Scientist: A lone phenylalanine stands out among the loops that form our site on the 3D domain-containing protein from Heliobacterium mobile. The target sequence is: MDPTPSRGGRPKPTYEITAYTLSDKGMNGRGITASGTRAKPGRTIAAGPEIPFGTKVIIEGVGERIVEDRGGAIRHGHIDLLVSDTKTALEFGRQHLKVHILDGR

The starting design, an 84-residue minibinder, is: SEEEKIIKAGKIMTENMNEILDKIAEKVEKEAKGYSDEEKLKMAAREFSKVLLKIKKKYGVDDEDFELNWTESFIGKYRHLLNQ

Here is the predicted structure of the unmutated complex.
């Protein structure tokens, strides 16, 4: 039996992560996100309402992102990562990654 | 432009969401003490709608998707807080 002294940390939930580009949503580099920001690859992600707008997350293997967008097909447990171009989106594919949700409440 | 109005309103909402949440939660807990979580959520949603209406009027936003998306985000956050 191992002593398990650090039970205070919460497990990071695993999300299904896909990628999208501004052209996929018809934004053509001028997109306004659902929350009213200008979408920015490297910052913006889309998520369902279980992660409120403005929430910072850390996606393992990807980095820090901010929930600024929504999509009609995004379900609980799914994050769509805004990337700069189709090649990057295709190379990212569909991954299951741990996500640390930085909820200041 | 319409885009600029939406961006200004979105910035205000994002920057003030925690304060808006705190004020609504304080009011709900004061005025709906003992209510079920469902009734508290309904009251919170009504209060949030009032805040949204003021912001939309102040910044001239006439965009139903903006309202729907922010309301859904608020409801999700408030429901999570009630379940803690």
């Amino acid at each position: 039996m191992d002593p398990t002294p650090s039970r205070g940390g919460r497990p990071k939930p695993t999300y299904e992560i896909t990628a999208y580009t501004l052209s996929d949503k018809g934004m053509n580099g001028r997109g306004i996100t659902a929350s009213g920001t200008r979408a920015k690859p490297g910052r913006t992600i889309a998520a369902g309402p279980e992660i409120p707008f403005g929430t910072k997350v850390i996606i393992e293997g990807v980095g820090e992102r901010i929930v600024e967008d929504r999509g009609g097909a995004i379900r609980h447990g799914h994050i769509d990562l805004l990337v700069s171009d189709t090649k990057t989106a295709l190379e990212f594919g569909r991954q299951h990654l741990k996500v640390h949700i930085l909820d200041g409440r | 432009s319409e885009e600029e109005k939406i961006i200004k309103a979105g910035k205000i909402m994002t920057e003030n969401m925690n304060e808006i949440l705190d004020k609504i939660a304080e009011k709900v807990e004061k005025e709906a003490k003992g209510y079920s979580d469902e009734e508290k959520l309904k009251m919170a949603a009504r209060e949030f709608s009032k805040v949204l209406l003021k912001i939309k009027k102040k910044y001239g936003v006439d965009d139903e998707d903006f309202e729907l998306n922010w309301t859904e985000s608020f409801i999700g956050k408030y429901r999570h807080l009630l379940n803690q």

How do they meet?

Colleague: The structures and outcomes here are all computed, with no experimental measurement. Binder helix 3 lies against that phenylalanine, Phe53, while helix 1 reaches the target's Ile32 and Arg105. Each mutant is compared with the parent, the best binder design so far.

Scientist: What does D22E do in helix 1?

Colleague: It is a predicted loss. The binder's Asp22 forms a salt bridge with target Arg105. Glutamate keeps the charge, yet the model finds no reliable pose, so side-chain length may matter.

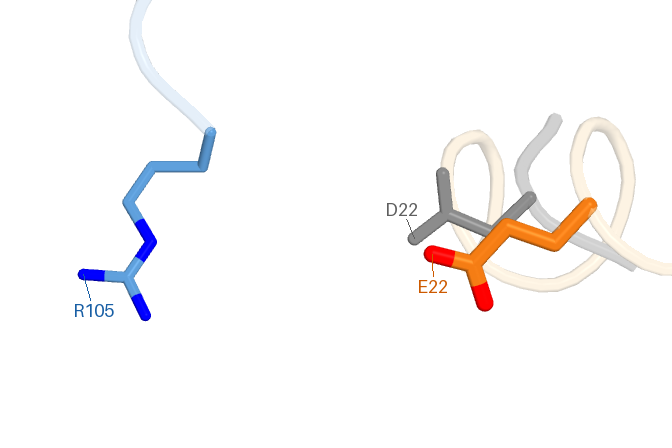
D22E beside target Arg105, with the old side chain gray, the new one orange and target residues blue. Throughout, dashed lines are the polar contacts of just the one model drawn; the text goes by what most predictions agree on, which may be fewer bonds.

Scientist: And G10D, in the same helix?

Colleague: That scores below the parent, with uncertain docking. Gly10 just grazes the target's Ser35 and Gly36, where there may be little room for a side chain.

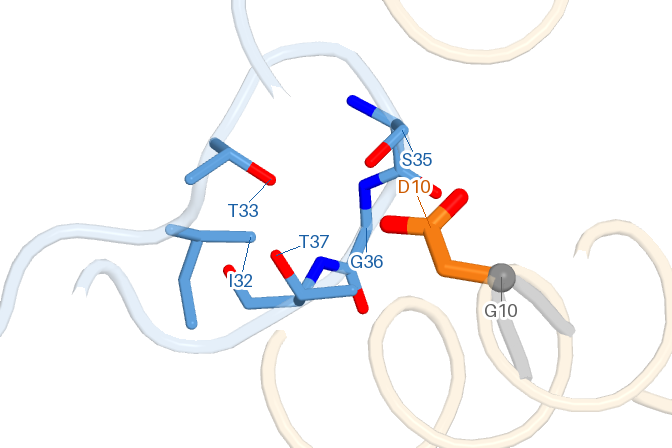
G10D overlaid on the parent's pose near target Ser35 and Gly36.

Scientist: What about I7L/H80N?

Colleague: It is a large predicted gain and becomes the parent. Leu7 keeps isoleucine's contacts with target Ile32 and Arg38 and adds Thr37, perhaps because its branching fits better. In helix 3, His80 brushes target Asp103, whereas Asn80 brushes Pro52. Binder Asn69 loses its contact with Ala34. Neither replacement can be credited alone.

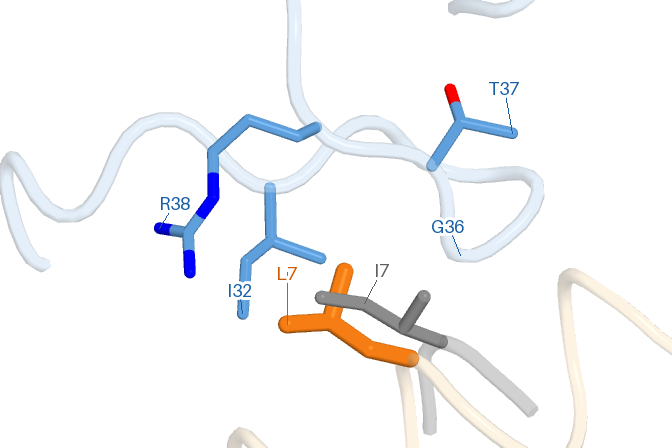
I7L among target Ile32, Gly36, Thr37 and Arg38.

Scientist: How does G10D/D62Y compare?

Colleague: It scores far below the parent and has no trustworthy pose. Asp62, in a binder loop, has no lasting target contact to lose. Aspartate may again crowd target Ser35 and Gly36, though the tyrosine could contribute.

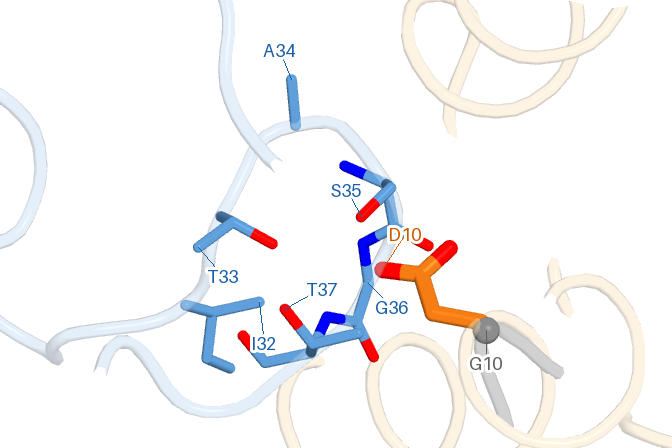
G10D overlaid on the parent's pose beside target Ile32 through Thr37.

Scientist: What happens with S73E in helix 3?

Colleague: It is predicted to diminish binding sharply. Ser73 rests against target Phe53 and hydrogen-bonds to its backbone. The mutant cannot be placed reliably, suggesting that a long, charged side chain fits poorly there.

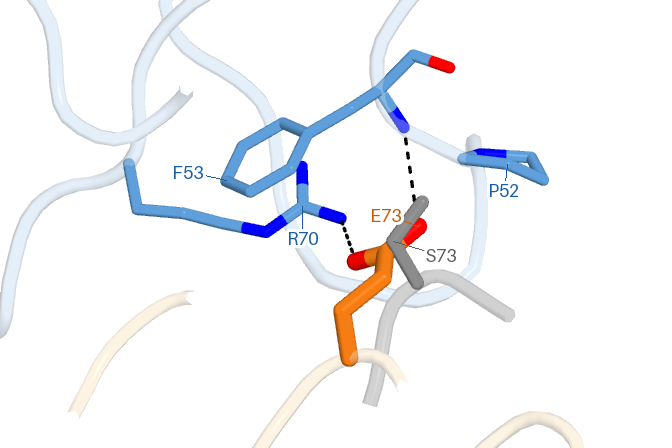
S73E near target Pro52, Phe53 and Arg70.

Scientist: And L7E?

Colleague: That is predicted to be deleterious. Glu7 keeps target Ile32 and Arg38, even forming a salt bridge with the arginine, but loses Thr37. Binder Asn69 picks up target Arg70, while Trp70 of the binder loses its hydrogen bond to the Ser35 backbone. The new charge pair apparently cannot compensate.

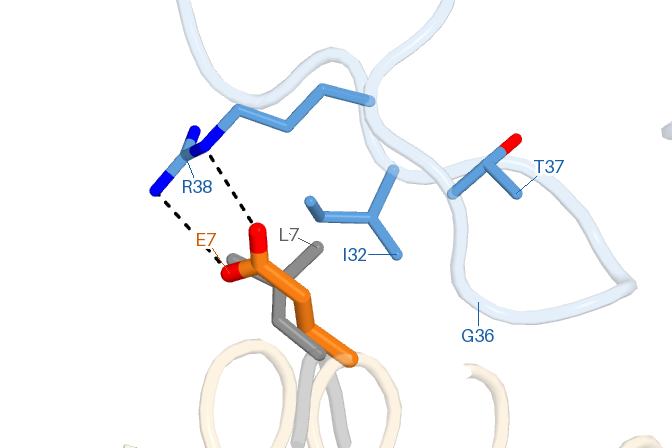
L7E among target Ile32, Gly36, Thr37 and Arg38.

Scientist: What comes of G10D/K77R?

Colleague: It is much less likely to bind, by the model. Lys77 in helix 3 lies against target Pro52, but the mutant has no dependable pose. Since G10D already scores poorly alone, arginine's own effect is unclear.

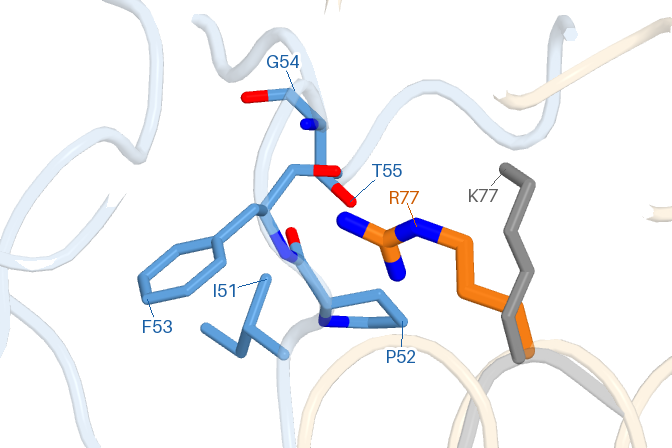
K77R overlaid on the parent's pose near target Pro52 and Phe53.

Scientist: Is G10H any different?

Colleague: It is a large predicted loss, with docking unresolved. A ring probably cannot fit where glycine skims target Ser35 and Gly36.

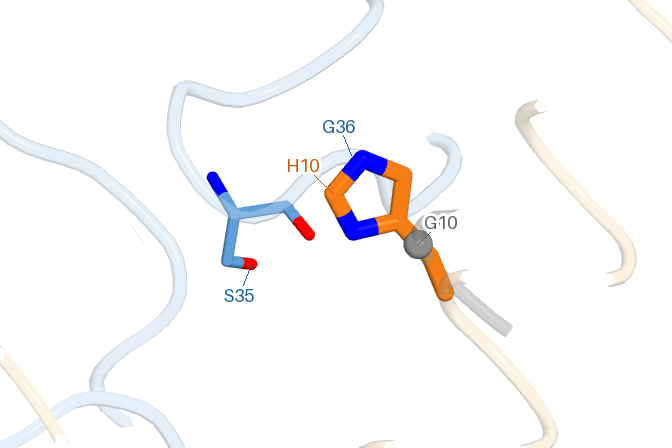
G10H beside target Ser35 and Gly36.

Scientist: How about E72D/S73P?

Colleague: The pair scores far below the parent, without a credible pose. Glu72 sits against target Pro49, and aspartate has less reach. Proline removes the hydroxyl of Ser73 beside target Phe53 and may distort helix 3. Either could be responsible.

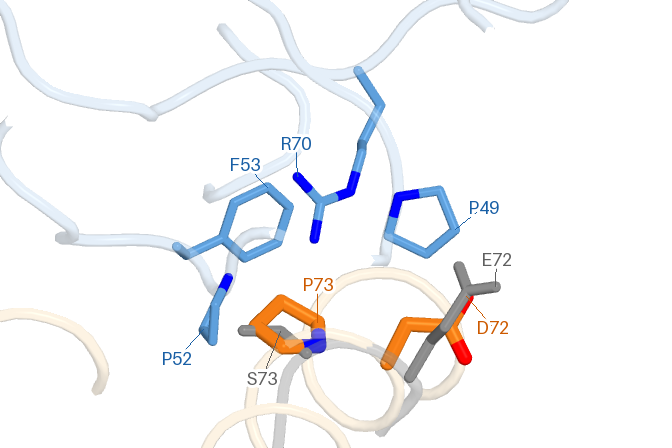
E72D/S73P overlaid on the parent's pose near target Pro49, Pro52, Phe53 and Arg70.

Scientist: And L7K/K77F?

Colleague: The model predicts it to be strongly deleterious and cannot settle on a pose. Lysine would put a positive charge where Leu7 meets target Arg38, and phenylalanine replaces the flexible chain lying on target Pro52. Their effects cannot be separated.

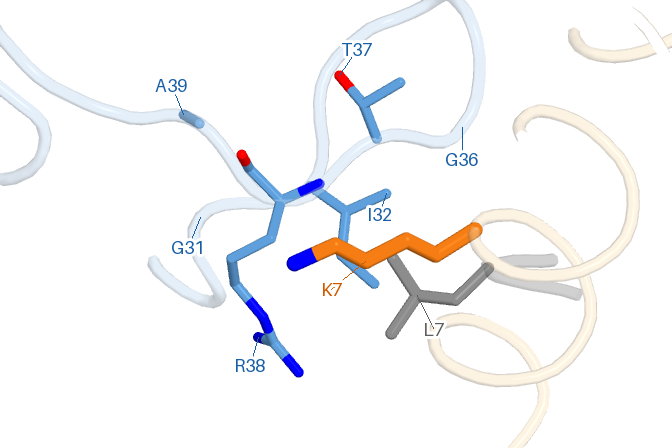
L7K overlaid on the parent's pose near target Ile32, Thr37 and Arg38.

Scientist: What does L7S/W70L give?

Colleague: It gives a steep predicted loss and an uncertain pose. Serine offers less surface to target Ile32 than Leu7 does. Binder Trp70 contacts target Ser35 and Phe53 and hydrogen-bonds to the Ser35 backbone, a bond leucine's side chain cannot make.

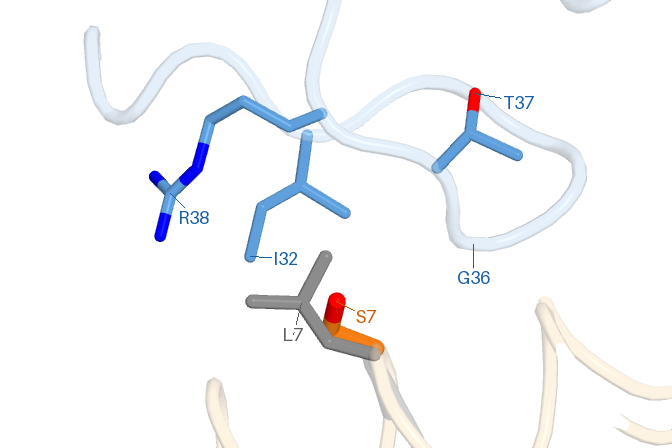
L7S overlaid on the parent's pose near target Ile32, Thr37 and Arg38.

Scientist: What about L21F in helix 1?

Colleague: It is predicted to be beneficial, so it is carried forward. Neither side chain keeps in contact with the target. Binder Asn69 regains target Ala34, while binder Asn18 stops packing against Arg105. The contacts do not explain the gain, though the helices may settle differently.

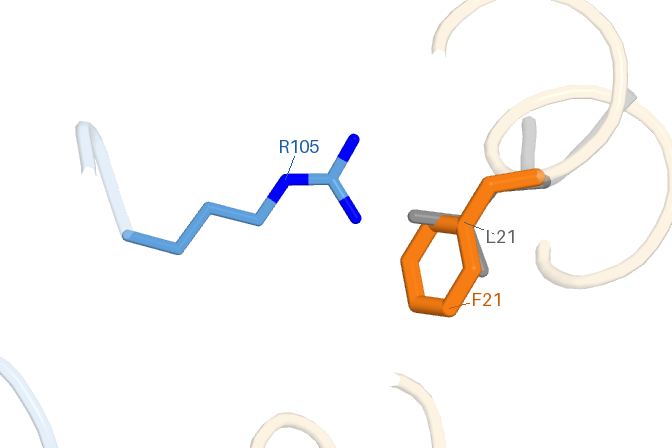
L21F with target Arg105 nearby.

Scientist: And L7Y/F66Y?

Colleague: That mutant is far less likely to bind, by the model. Tyr7 keeps target Ile32 and Arg38 but loses Thr37. In helix 3, Phe66 skims target Ala34, Ser35 and Gly36, whereas Tyr66 skims only Ala34. The salt bridge from binder Glu3 to Arg30 disappears, as does Trp70's hydrogen bond. Added bulk may displace the binder from this loop.

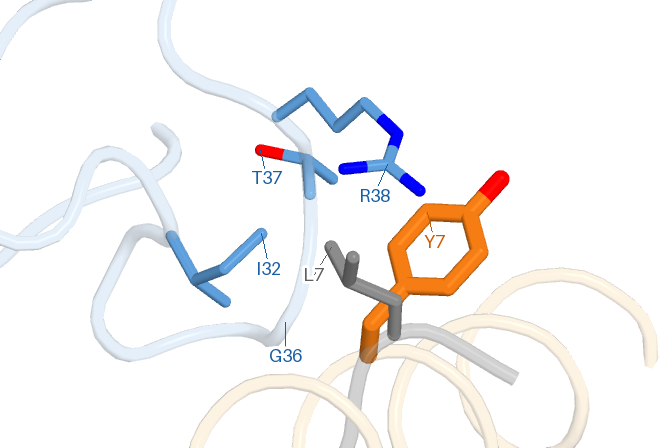
L7Y among target Ile32, Gly36, Thr37 and Arg38.

Scientist: How does F21W/D22L fare?

Colleague: It is predicted to diminish binding. Trp21, like Phe21, makes no steady target contact, and Leu22 gives up the salt bridge to target Arg105. Binder Glu3 also loses its bridge to Arg30, although Asn80 gains a hydrogen bond to the backbone of target Glu50. The lost charge pairs are a plausible cause.

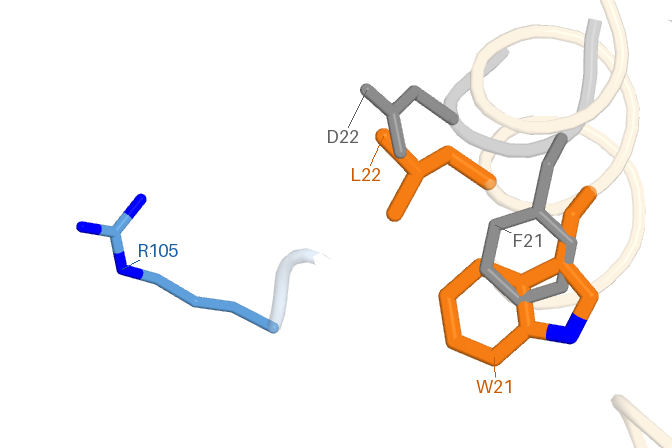
F21W/D22L with target Arg105.

Scientist: What about I6V in helix 1?

Colleague: It is predicted to be neutral, so the parent stays. Both side chains only brush target Ile32 and Gly36, so the missing carbon probably matters little.

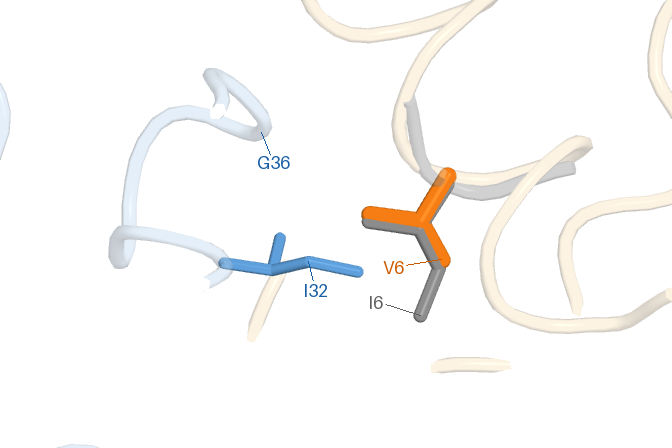
I6V beside target Ile32 and Gly36.

Scientist: And E3D/F66W?

Colleague: It scores about level with the parent and is not kept. Asp3 preserves glutamate's packing on target Arg30 and Ile32 and its salt bridge to Arg30. Trp66 moves beyond phenylalanine's light touch, packing against target Ser35 and hydrogen-bonding to its backbone, with no net benefit predicted for the pair.

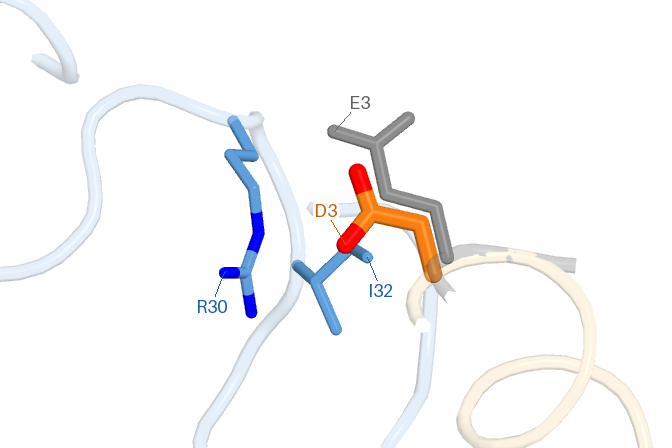
E3D beside target Arg30 and Ile32.

Scientist: What does T71I do in helix 3?

Colleague: It is predicted to boost binding and becomes the parent. Neither threonine nor isoleucine holds a target contact, but binder Phe66 now packs against target Ser35, and Asn80 hydrogen-bonds to the Glu50 backbone. Isoleucine, which suits a helix better, may steady helix 3.

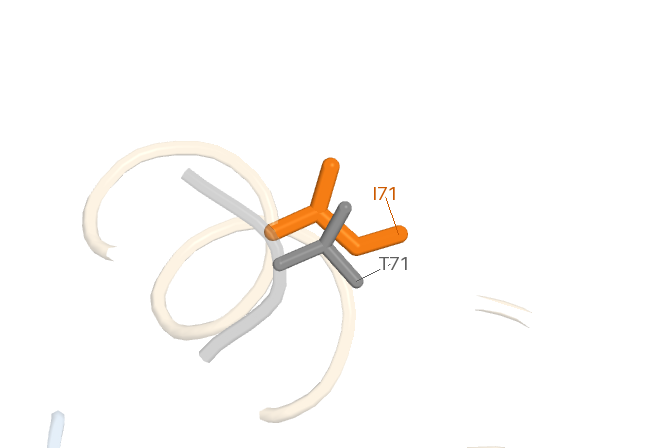
T71I, with no target residue close enough to draw.

Scientist: And G10Q?

Colleague: It scores far below the parent, with no reliable pose. Even a flexible, uncharged side chain seems too much beside target Ser35 and Gly36, consistent with crowding by aspartate and histidine.

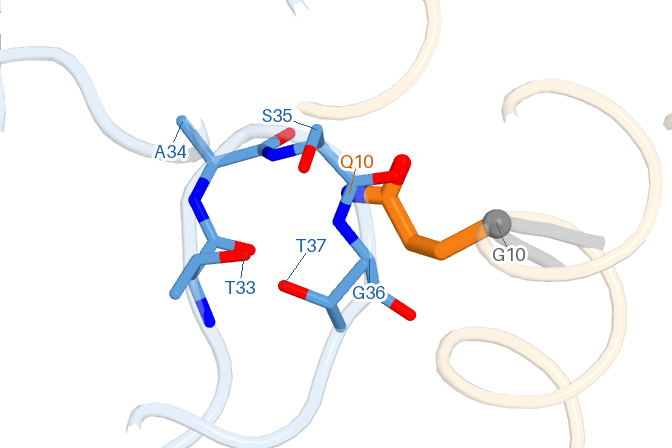
G10Q overlaid on the parent's pose beside target Thr33 through Thr37.

Scientist: Which design comes out best overall?

Colleague: The one carrying I7L/L21F/T71I/H80N, which scores far above the start and has a confidently predicted interface. Its sequence is: SEEEKILKAGKIMTENMNEIFDKIAEKVEKEAKGYSDEEKLKMAAREFSKVLLKIKKKYGVDDEDFELNWIESFIGKYRNLLNQ

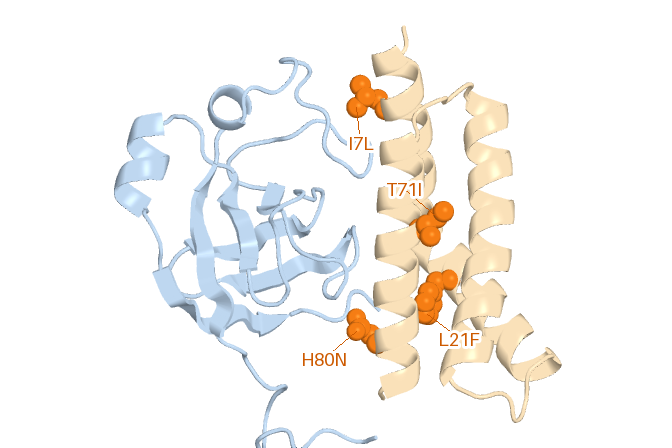
The final complex, with the target pale blue, the binder pale orange and side chains that differ from the start as orange spheres.

Scientist: So what does this target want from a binder?

Colleague: The predictions favor a close fit to its loops. On helix 1, that means leucine at position 7 against target Ile32, Thr37 and Arg38, and glycine at 10. Acidic residues meet the target's arginines: in the final model, Glu3 pairs with Arg38, Asp22 with Arg105 and Glu72 with Arg70.

On helix 3, the favored design has aromatic Phe66 and Trp70 against target Ser35, and small, polar Ser73 against Phe53. Binder Trp70, Ser73 and Asn80 all hydrogen-bond to the target's backbone, while Asn69 rests on Phe53 and Lys77 on Pro52. Away from the contact surface, hydrophobic Phe21 and Ile71 seem to help the binder indirectly.

The predictions argue against adding a side chain at binder position 10, putting glutamate at 7 or 73, or lengthening Asp22. An extra salt bridge or hydrogen bond does not by itself ensure a predicted gain.